Shaping a minibinder for a bacterial quinone oxidoreductase

The starting design is a 67-residue helical minibinder modelled against a bacterial FMN-dependent NADH:quinone oxidoreductase.

Target: MQDILYIRSSPRGADSISGQIADELVQRLMEQQPGSGLKLRDLATQPVPHIDALFASGTLKPAEQRSAAEVDALRLSDSLLEEVRQAQHIVVAAAMVNFSIPSTLKVWIDQLMRLGLAFHYTAEGPAGLLGGRRLYLVLARGSAYGPGRGDWDFQQSYLRKIFSFMGIDEQQLILIEPTLAGEDRAAEALASARARIAEITSQARAEA

Starting binder: MKKTLKEIAKEFKENYPDEFEIIKEAFRNGDTKTEEYKKAWEKVEELTKEYGLESPNYLMQAIILLM

Computed backbone of the complex, before any changes:
């Protein structure tokens, strides 16, 4: 059985635009794979703790050399990585915050970034260890970041890069922009996102 | 007396400065798929075995932290 891991991070919860579109995507994925499990993690309502010095020191040494405190500091990280490993589909819903991602999403990523579990070093440089799954990025932003403004979109560039660094190179992008440039443009952004869902879920069915 | 990963990494920088610079430039440029980098990596593996370390990854991380 292949699980869907659904990460929500918008502070608006159920009213978020990225959450609404991501809910629709998840529903379509589940309909196409009956019996799939869903793991929902809403970081805005149940945030993951910041990494600390014990986390940092524990990740710099092999597990058998860790103190009990370091083991405790890494326990949540271990379980979050297991959620990722069990998932065939990872859906990340995010609003843009300060040209980037919500801080709650960043700390979830920080918990995943484990030497020897998420990435390692090889004779050819760093390589990701979390391949074999598909990422869906559902990203809402108040403004549009098309040609000429792409340098300001640290939300998309960061998320695509950091998941690729962990070996998750199969990525689908759903942009919802602009959401704050008037009713007609917001409606167009939503319609475009829904068309993108239909396109993505047609591709996923054909590849299964 | 057991050397720390930090001490072994400093020894790498001192004794293998060419390999250290190859790794540094490879990470700076994002170009780690060269024969020069592979040979520098082999030196990291050699020291890993010499000092009885469990994996070259932790020594490599300690070396990167010196950059």

The binder's fourth helix lies across two target patches, L60 to P62 and L115 with H120 and Y121. Binder residues F27, T32, Y37 and W41 meet the target stretch from Y121 to P126. All structures and binding effects here are computed, and however believable, none has been measured. Each trial changes the baseline, the best binder so far, and its changes are kept only if they improve on it.

Q: What do N57Y and Y58S do in the fourth helix?

A: Predicted binding is greatly reduced, and the binder has no reliable placement. Binder N57 hydrogen-bonds to the backbone of target Y121, while Y58 rests against target L60, K61, P62 and L115. Serine probably cannot cover that surface, and tyrosine may crowd position 57.

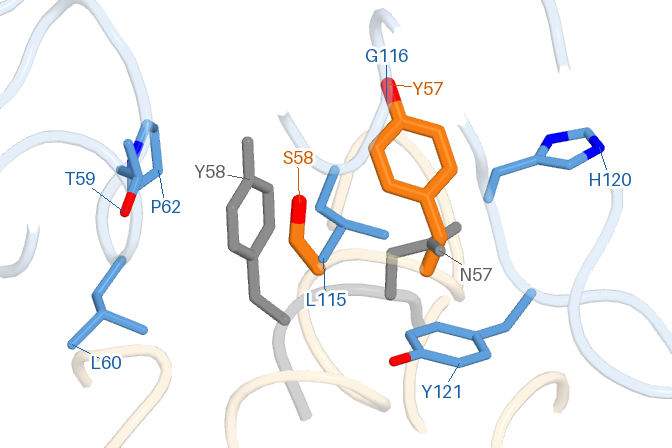
N57Y and Y58S near target L60, P62, L115 and Y121, with old side chains gray, new ones orange and target residues blue. Each close-up shows one of several predicted models, with close polar atoms joined by dashes; the text goes by what most predictions agree on, which may be fewer bonds.

Q: How do L5I, F27W and E54Q fare together?

A: Predicted binding is essentially unchanged. Binder I5 reaches target P62, W27 keeps phenylalanine's contacts with target Y121 and P126, and Q54 removes a negative charge near target E64. Small packing losses elsewhere may offset any benefit.

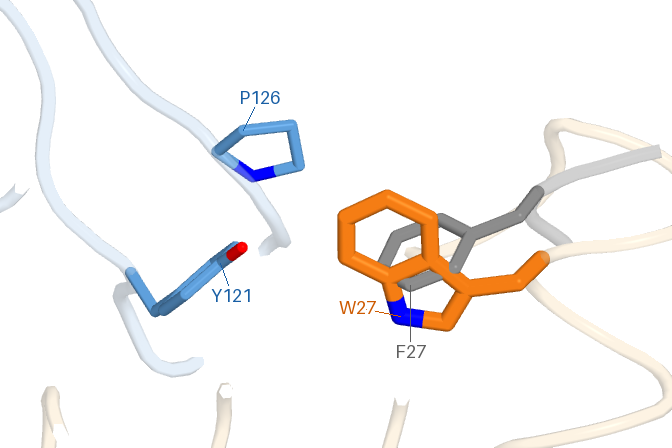
F27W beside target Y121 and P126.

Q: What about Y51E in the third helix, with N57T?

A: The pair comes out ahead in the prediction and becomes the baseline. Binder T57 stops packing against target Y121 but keeps the bond to its backbone and still touches target L115 and H120. Binder Y58 gains a hydrogen bond to the target L115 backbone. Compact threonine may let the helix settle better, though position 51 could contribute despite lacking steady contact.

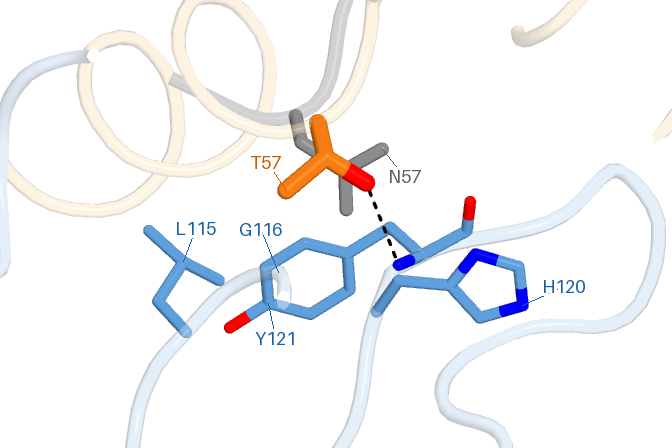
N57T among target L115, G116, H120 and Y121.

Q: What follows from L5W, Q61E and I64L?

A: The modelled interaction gets weaker. Binder W5 trades target K61 for P62 and a hydrogen bond to Q65, while binder E61 and L64 keep their predecessors' contacts. Those contacts do not explain the decline, although placing a charge against target leucines could be costly.

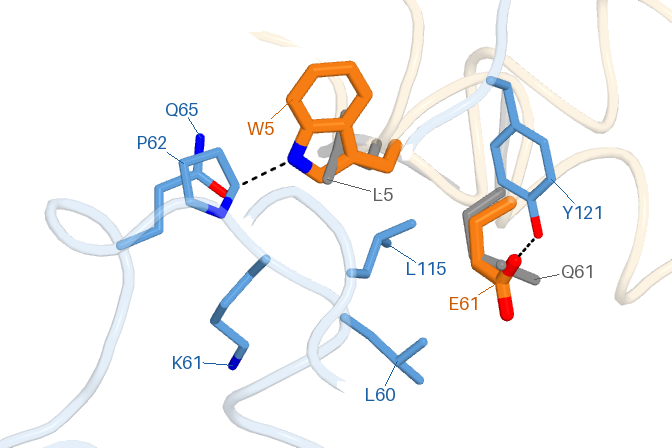
Q61E and L5W with target L60, P62, Q65, L115 and Y121.

Q: How does the binder respond to T32N, T57Y and Y58M?

A: It falls far behind in the prediction, with no dependable docked arrangement. The changes disturb binder T32, which bonds to the backbone of target E124, along with both fourth-helix residues that bond to target backbone. Flexible methionine may be a poor substitute for a flat ring.

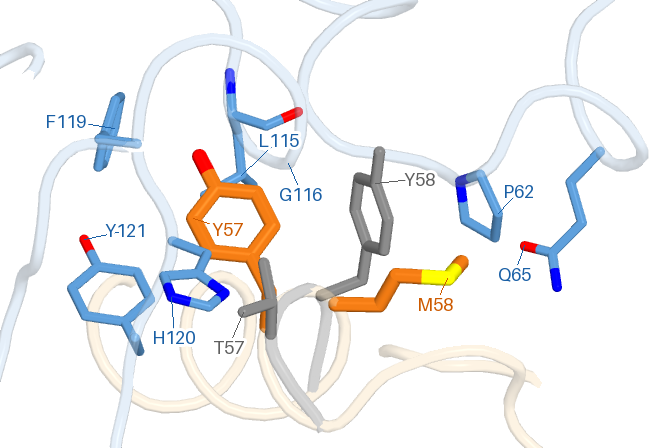
T57Y and Y58M, laid onto the earlier design's pose, near target P62, L115, H120 and Y121.

Q: What happens with K38G and W41I in the third helix?

A: They are predicted to be very damaging, leaving the binder's position uncertain. Binder K38 only grazes target A123, but W41 spans target Y121 to A123. Isoleucine offers much less surface, and glycine may destabilize the helix.

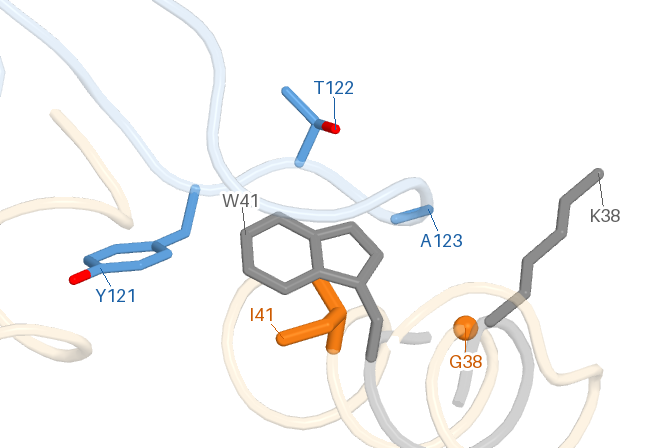
W41I and K38G beside target Y121, T122 and A123.

Q: Where do F27L, T32V and E54A lead?

A: Predicted binding is sharply reduced. Binder L27 loses target Y121 and scarcely reaches P126. Valine resembles threonine but has no hydroxyl, and the bond from binder position 32 to the target E124 backbone disappears. A new contact between binder A54 and target P62 evidently cannot compensate.

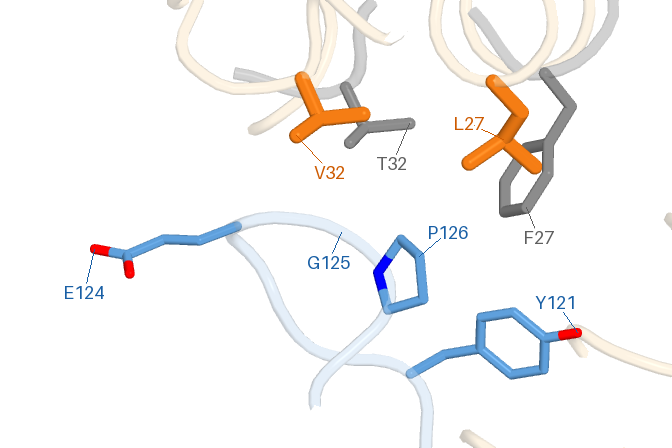
T32V and F27L along target Y121, E124, G125 and P126.

Q: What is the effect of L5F and Y37W?

A: The design comes out behind in the prediction. Binder F5 moves from target K61 to P62, and W37 adds hydrogen bonds to the backbone of target T122 and A123. Meanwhile, binder Y58 loses its bond to target L115, so the larger rings may shift the overall fit.

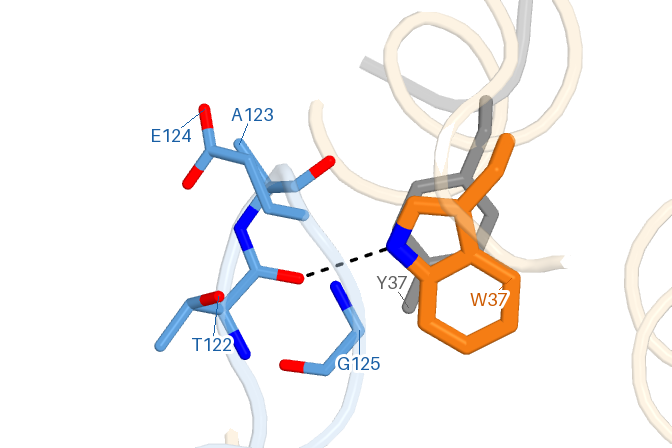
Y37W against target T122 to G125.

Q: How do F27Y and L65F compare with the baseline?

A: They are predicted to be harmless, with no real gain. Binder Y27 still meets target Y121 and P126, and F65 still meets target L60, although binder Q61 loses touch with that leucine. Position 27 seems to accept various aromatic rings.

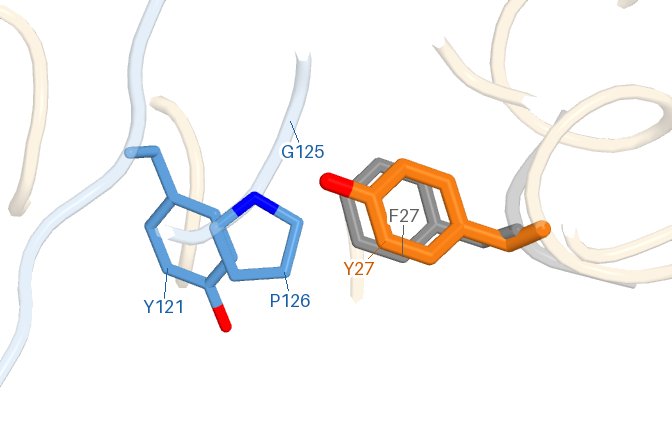
F27Y near target Y121, G125 and P126.

Q: What comes of pairing T57Y with Y58F?

A: Predicted binding is reduced. Binder Y57 hydrogen-bonds to target H120 instead of the Y121 backbone. Binder F58 keeps its packing but has no hydroxyl to offer target L115. Unlike the earlier T57Y and N57Y variants, this one stays docked, suggesting that the ring at 58 helps hold it.

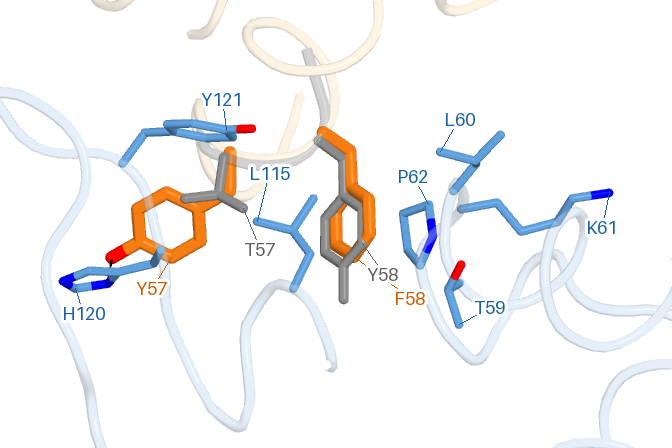
Y58F and T57Y with target L60, P62, L115, H120 and Y121.

Q: And Y37V, L53I and Y58F?

A: The modelled interaction gets much weaker. Binder Y37 lies along target A123 to G125, whereas valine only brushes A123. Binder I53 hardly reaches target P62, and F58 again packs without the hydrogen bond. Losing the broad ring at 37 is a plausible cause, though it is not tested alone.

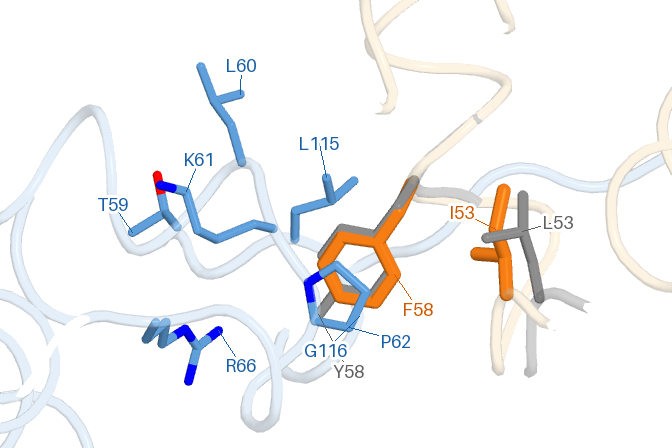
Y58F and L53I near target L60, K61, P62 and L115.

Q: What do T32V, Y58K and L65F do together?

A: They are predicted to be severely harmful, and no convincing complex forms in the model. Binder position 32 loses its hydroxyl, and lysine at 58 would bring a positive charge to a largely nonpolar patch beside target K61. L65F, tolerated earlier, is a less obvious suspect.

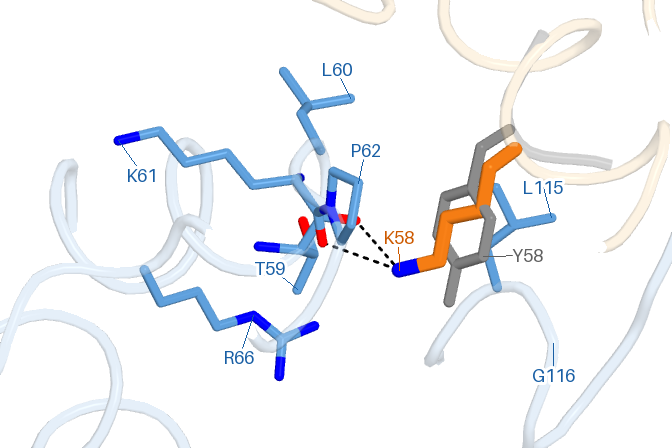
Y58K near target L60, K61, P62 and L115.

Q: What about Y58F with I64V?

A: Predicted binding stays about level. Binder F58 keeps tyrosine's packing partners, while the shorter V64 retains only a faint touch on target Y121. Neither the hydroxyl at 58 nor close packing at 64 appears essential.

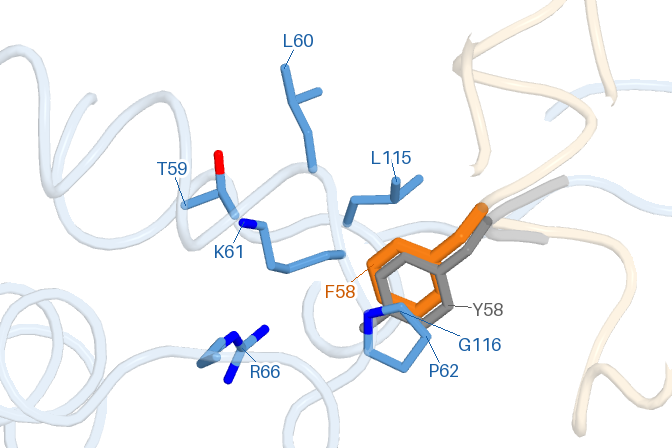
Y58F beside target L60, K61, P62 and L115.

Q: How do T57N and Q61W turn out?

A: This design comes out far behind in the prediction. Binder N57 resumes its starting contacts, and Y58 loses its bond to target L115. Binder W61 packs against the same residues as glutamine but no longer hydrogen-bonds to target Y121. Both the reversal and that lost bond could contribute.

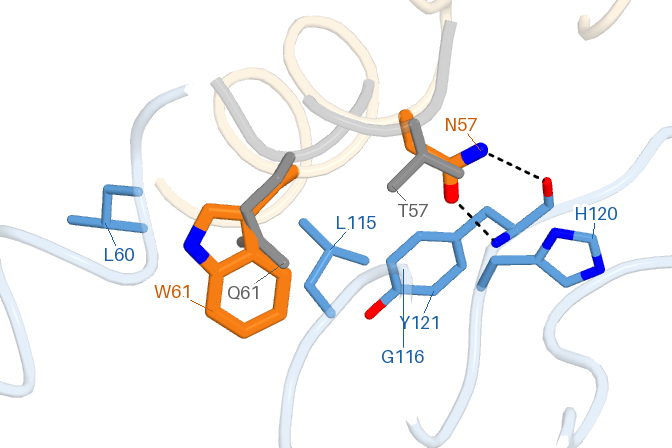
T57N and Q61W among target L60, L115, H120 and Y121.

Q: What results from L5W, K33Q and Y58F?

A: The modelled interaction weakens. Binder W5 bonds to target Q65 and binder Q33 to the target E124 backbone, while F58 gives up its bond. Since Y58F can be tolerated, suspicion falls on bulky W5 or the loss of lysine's charge near E124, but the contacts do not settle it.

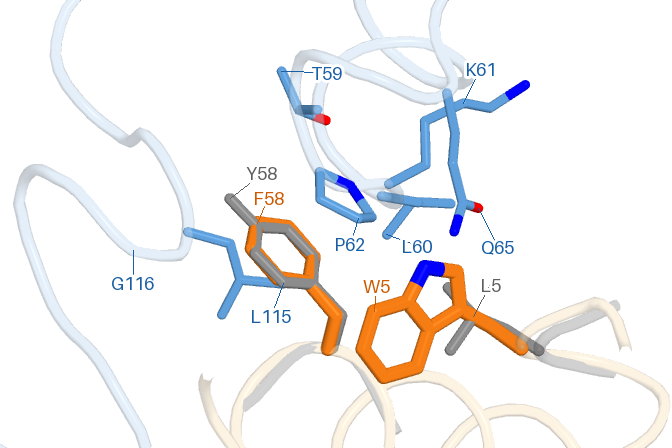
Y58F and L5W with target L60, K61, P62, Q65 and L115.

Q: What do L5F, R28E and S55D bring?

A: Predicted binding is improved, and this becomes the baseline. Binder F5 covers both target K61 and P62, although Y58 loses its bond to target L115 and binder Q61 leaves target L60. Binder E28 and D55 make no steady contact and may act through charge or the fold. L5F also appeared in a losing design, so it cannot take sole credit.

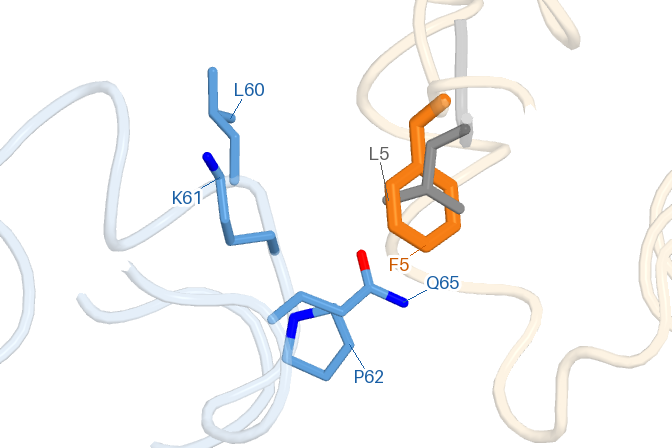
L5F near target L60, K61, P62 and Q65.

Q: What happens with M60I and L65F in the fourth helix?

A: The pair is predicted to be strongly damaging. Binder I60 and F65 still meet target Y121 and L60 respectively, but binder W41 stops packing on Y121 and F5 leaves target K61. Branched isoleucine may fit less well than flexible methionine, given that L65F was tolerated on an earlier baseline.

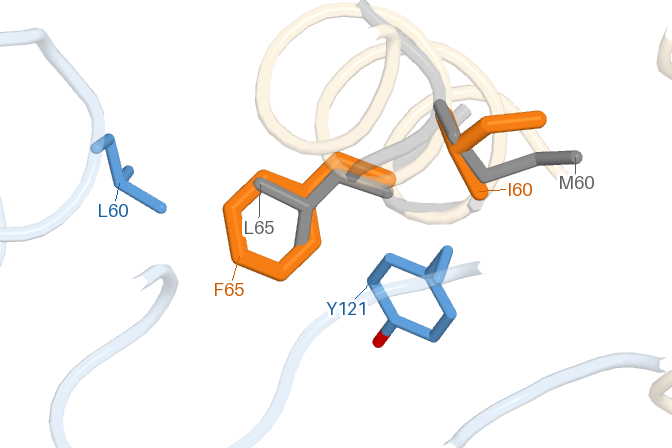
M60I and L65F with target L60 and Y121.

Q: How do F5Y, Y37F and Q61L fare?

A: Predicted binding drops steeply. Binder Y5 loses target K61, F37 loses target E124, and L61 loses both its packing and its hydrogen bond with target Y121. Glutamine's polar tip may matter at this otherwise greasy spot.

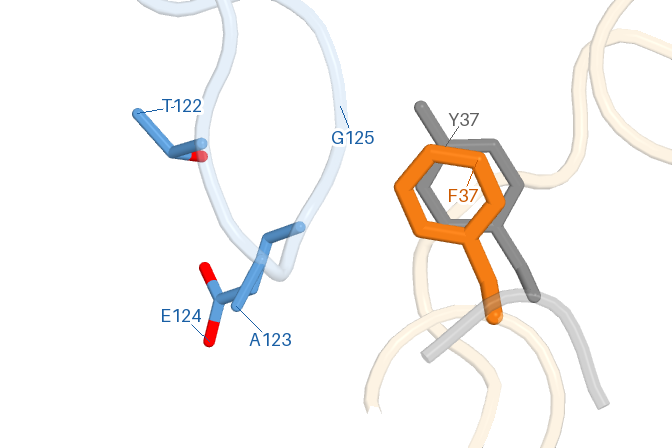
Y37F against target T122 to G125.

The best design overall carries L5F, R28E, Y51E, S55D and N57T. Its predicted binding is far better than the start's, with a confidently modelled interface.

Final binder: MKKTFKEIAKEFKENYPDEFEIIKEAFENGDTKTEEYKKAWEKVEELTKEEGLEDPTYLMQAIILLM

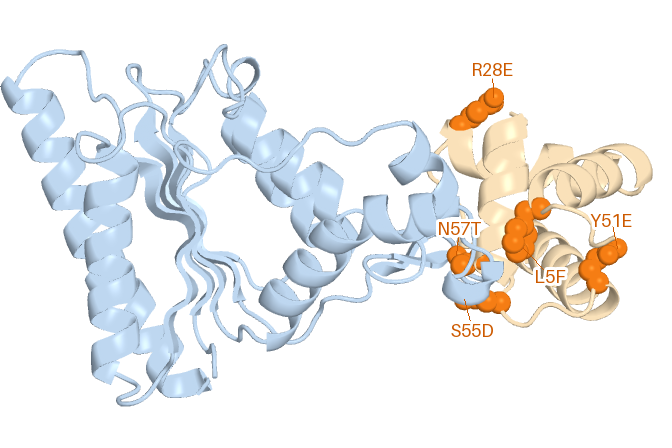
The final complex, with the target pale blue, the binder pale orange and side chains that differ from the start as orange spheres.

The predictions favor a binder that surrounds target Y121, with an aromatic ring at binder position 27, tryptophan at 41, methionine at 60 and glutamine at 61 for a hydrogen bond. They favor small polar threonines at 57 and 32, bonding to the backbone of target Y121 and E124, and tyrosine at 37 along target A123 to G125. Target L60 to P62 and L115 suit tyrosine or phenylalanine at binder 58, with phenylalanine at 5 and a nonpolar residue at 65 alongside.

Because the changes came in groups, individual preferences remain inferences. The predictions discourage replacing the rings at binder 27, 37, 41 or 58 with nonaromatic side chains, putting tyrosine at 57, or removing the polar groups at 32 and 61. They also warn against chasing extra hydrogen bonds with tryptophan at 5 or 37.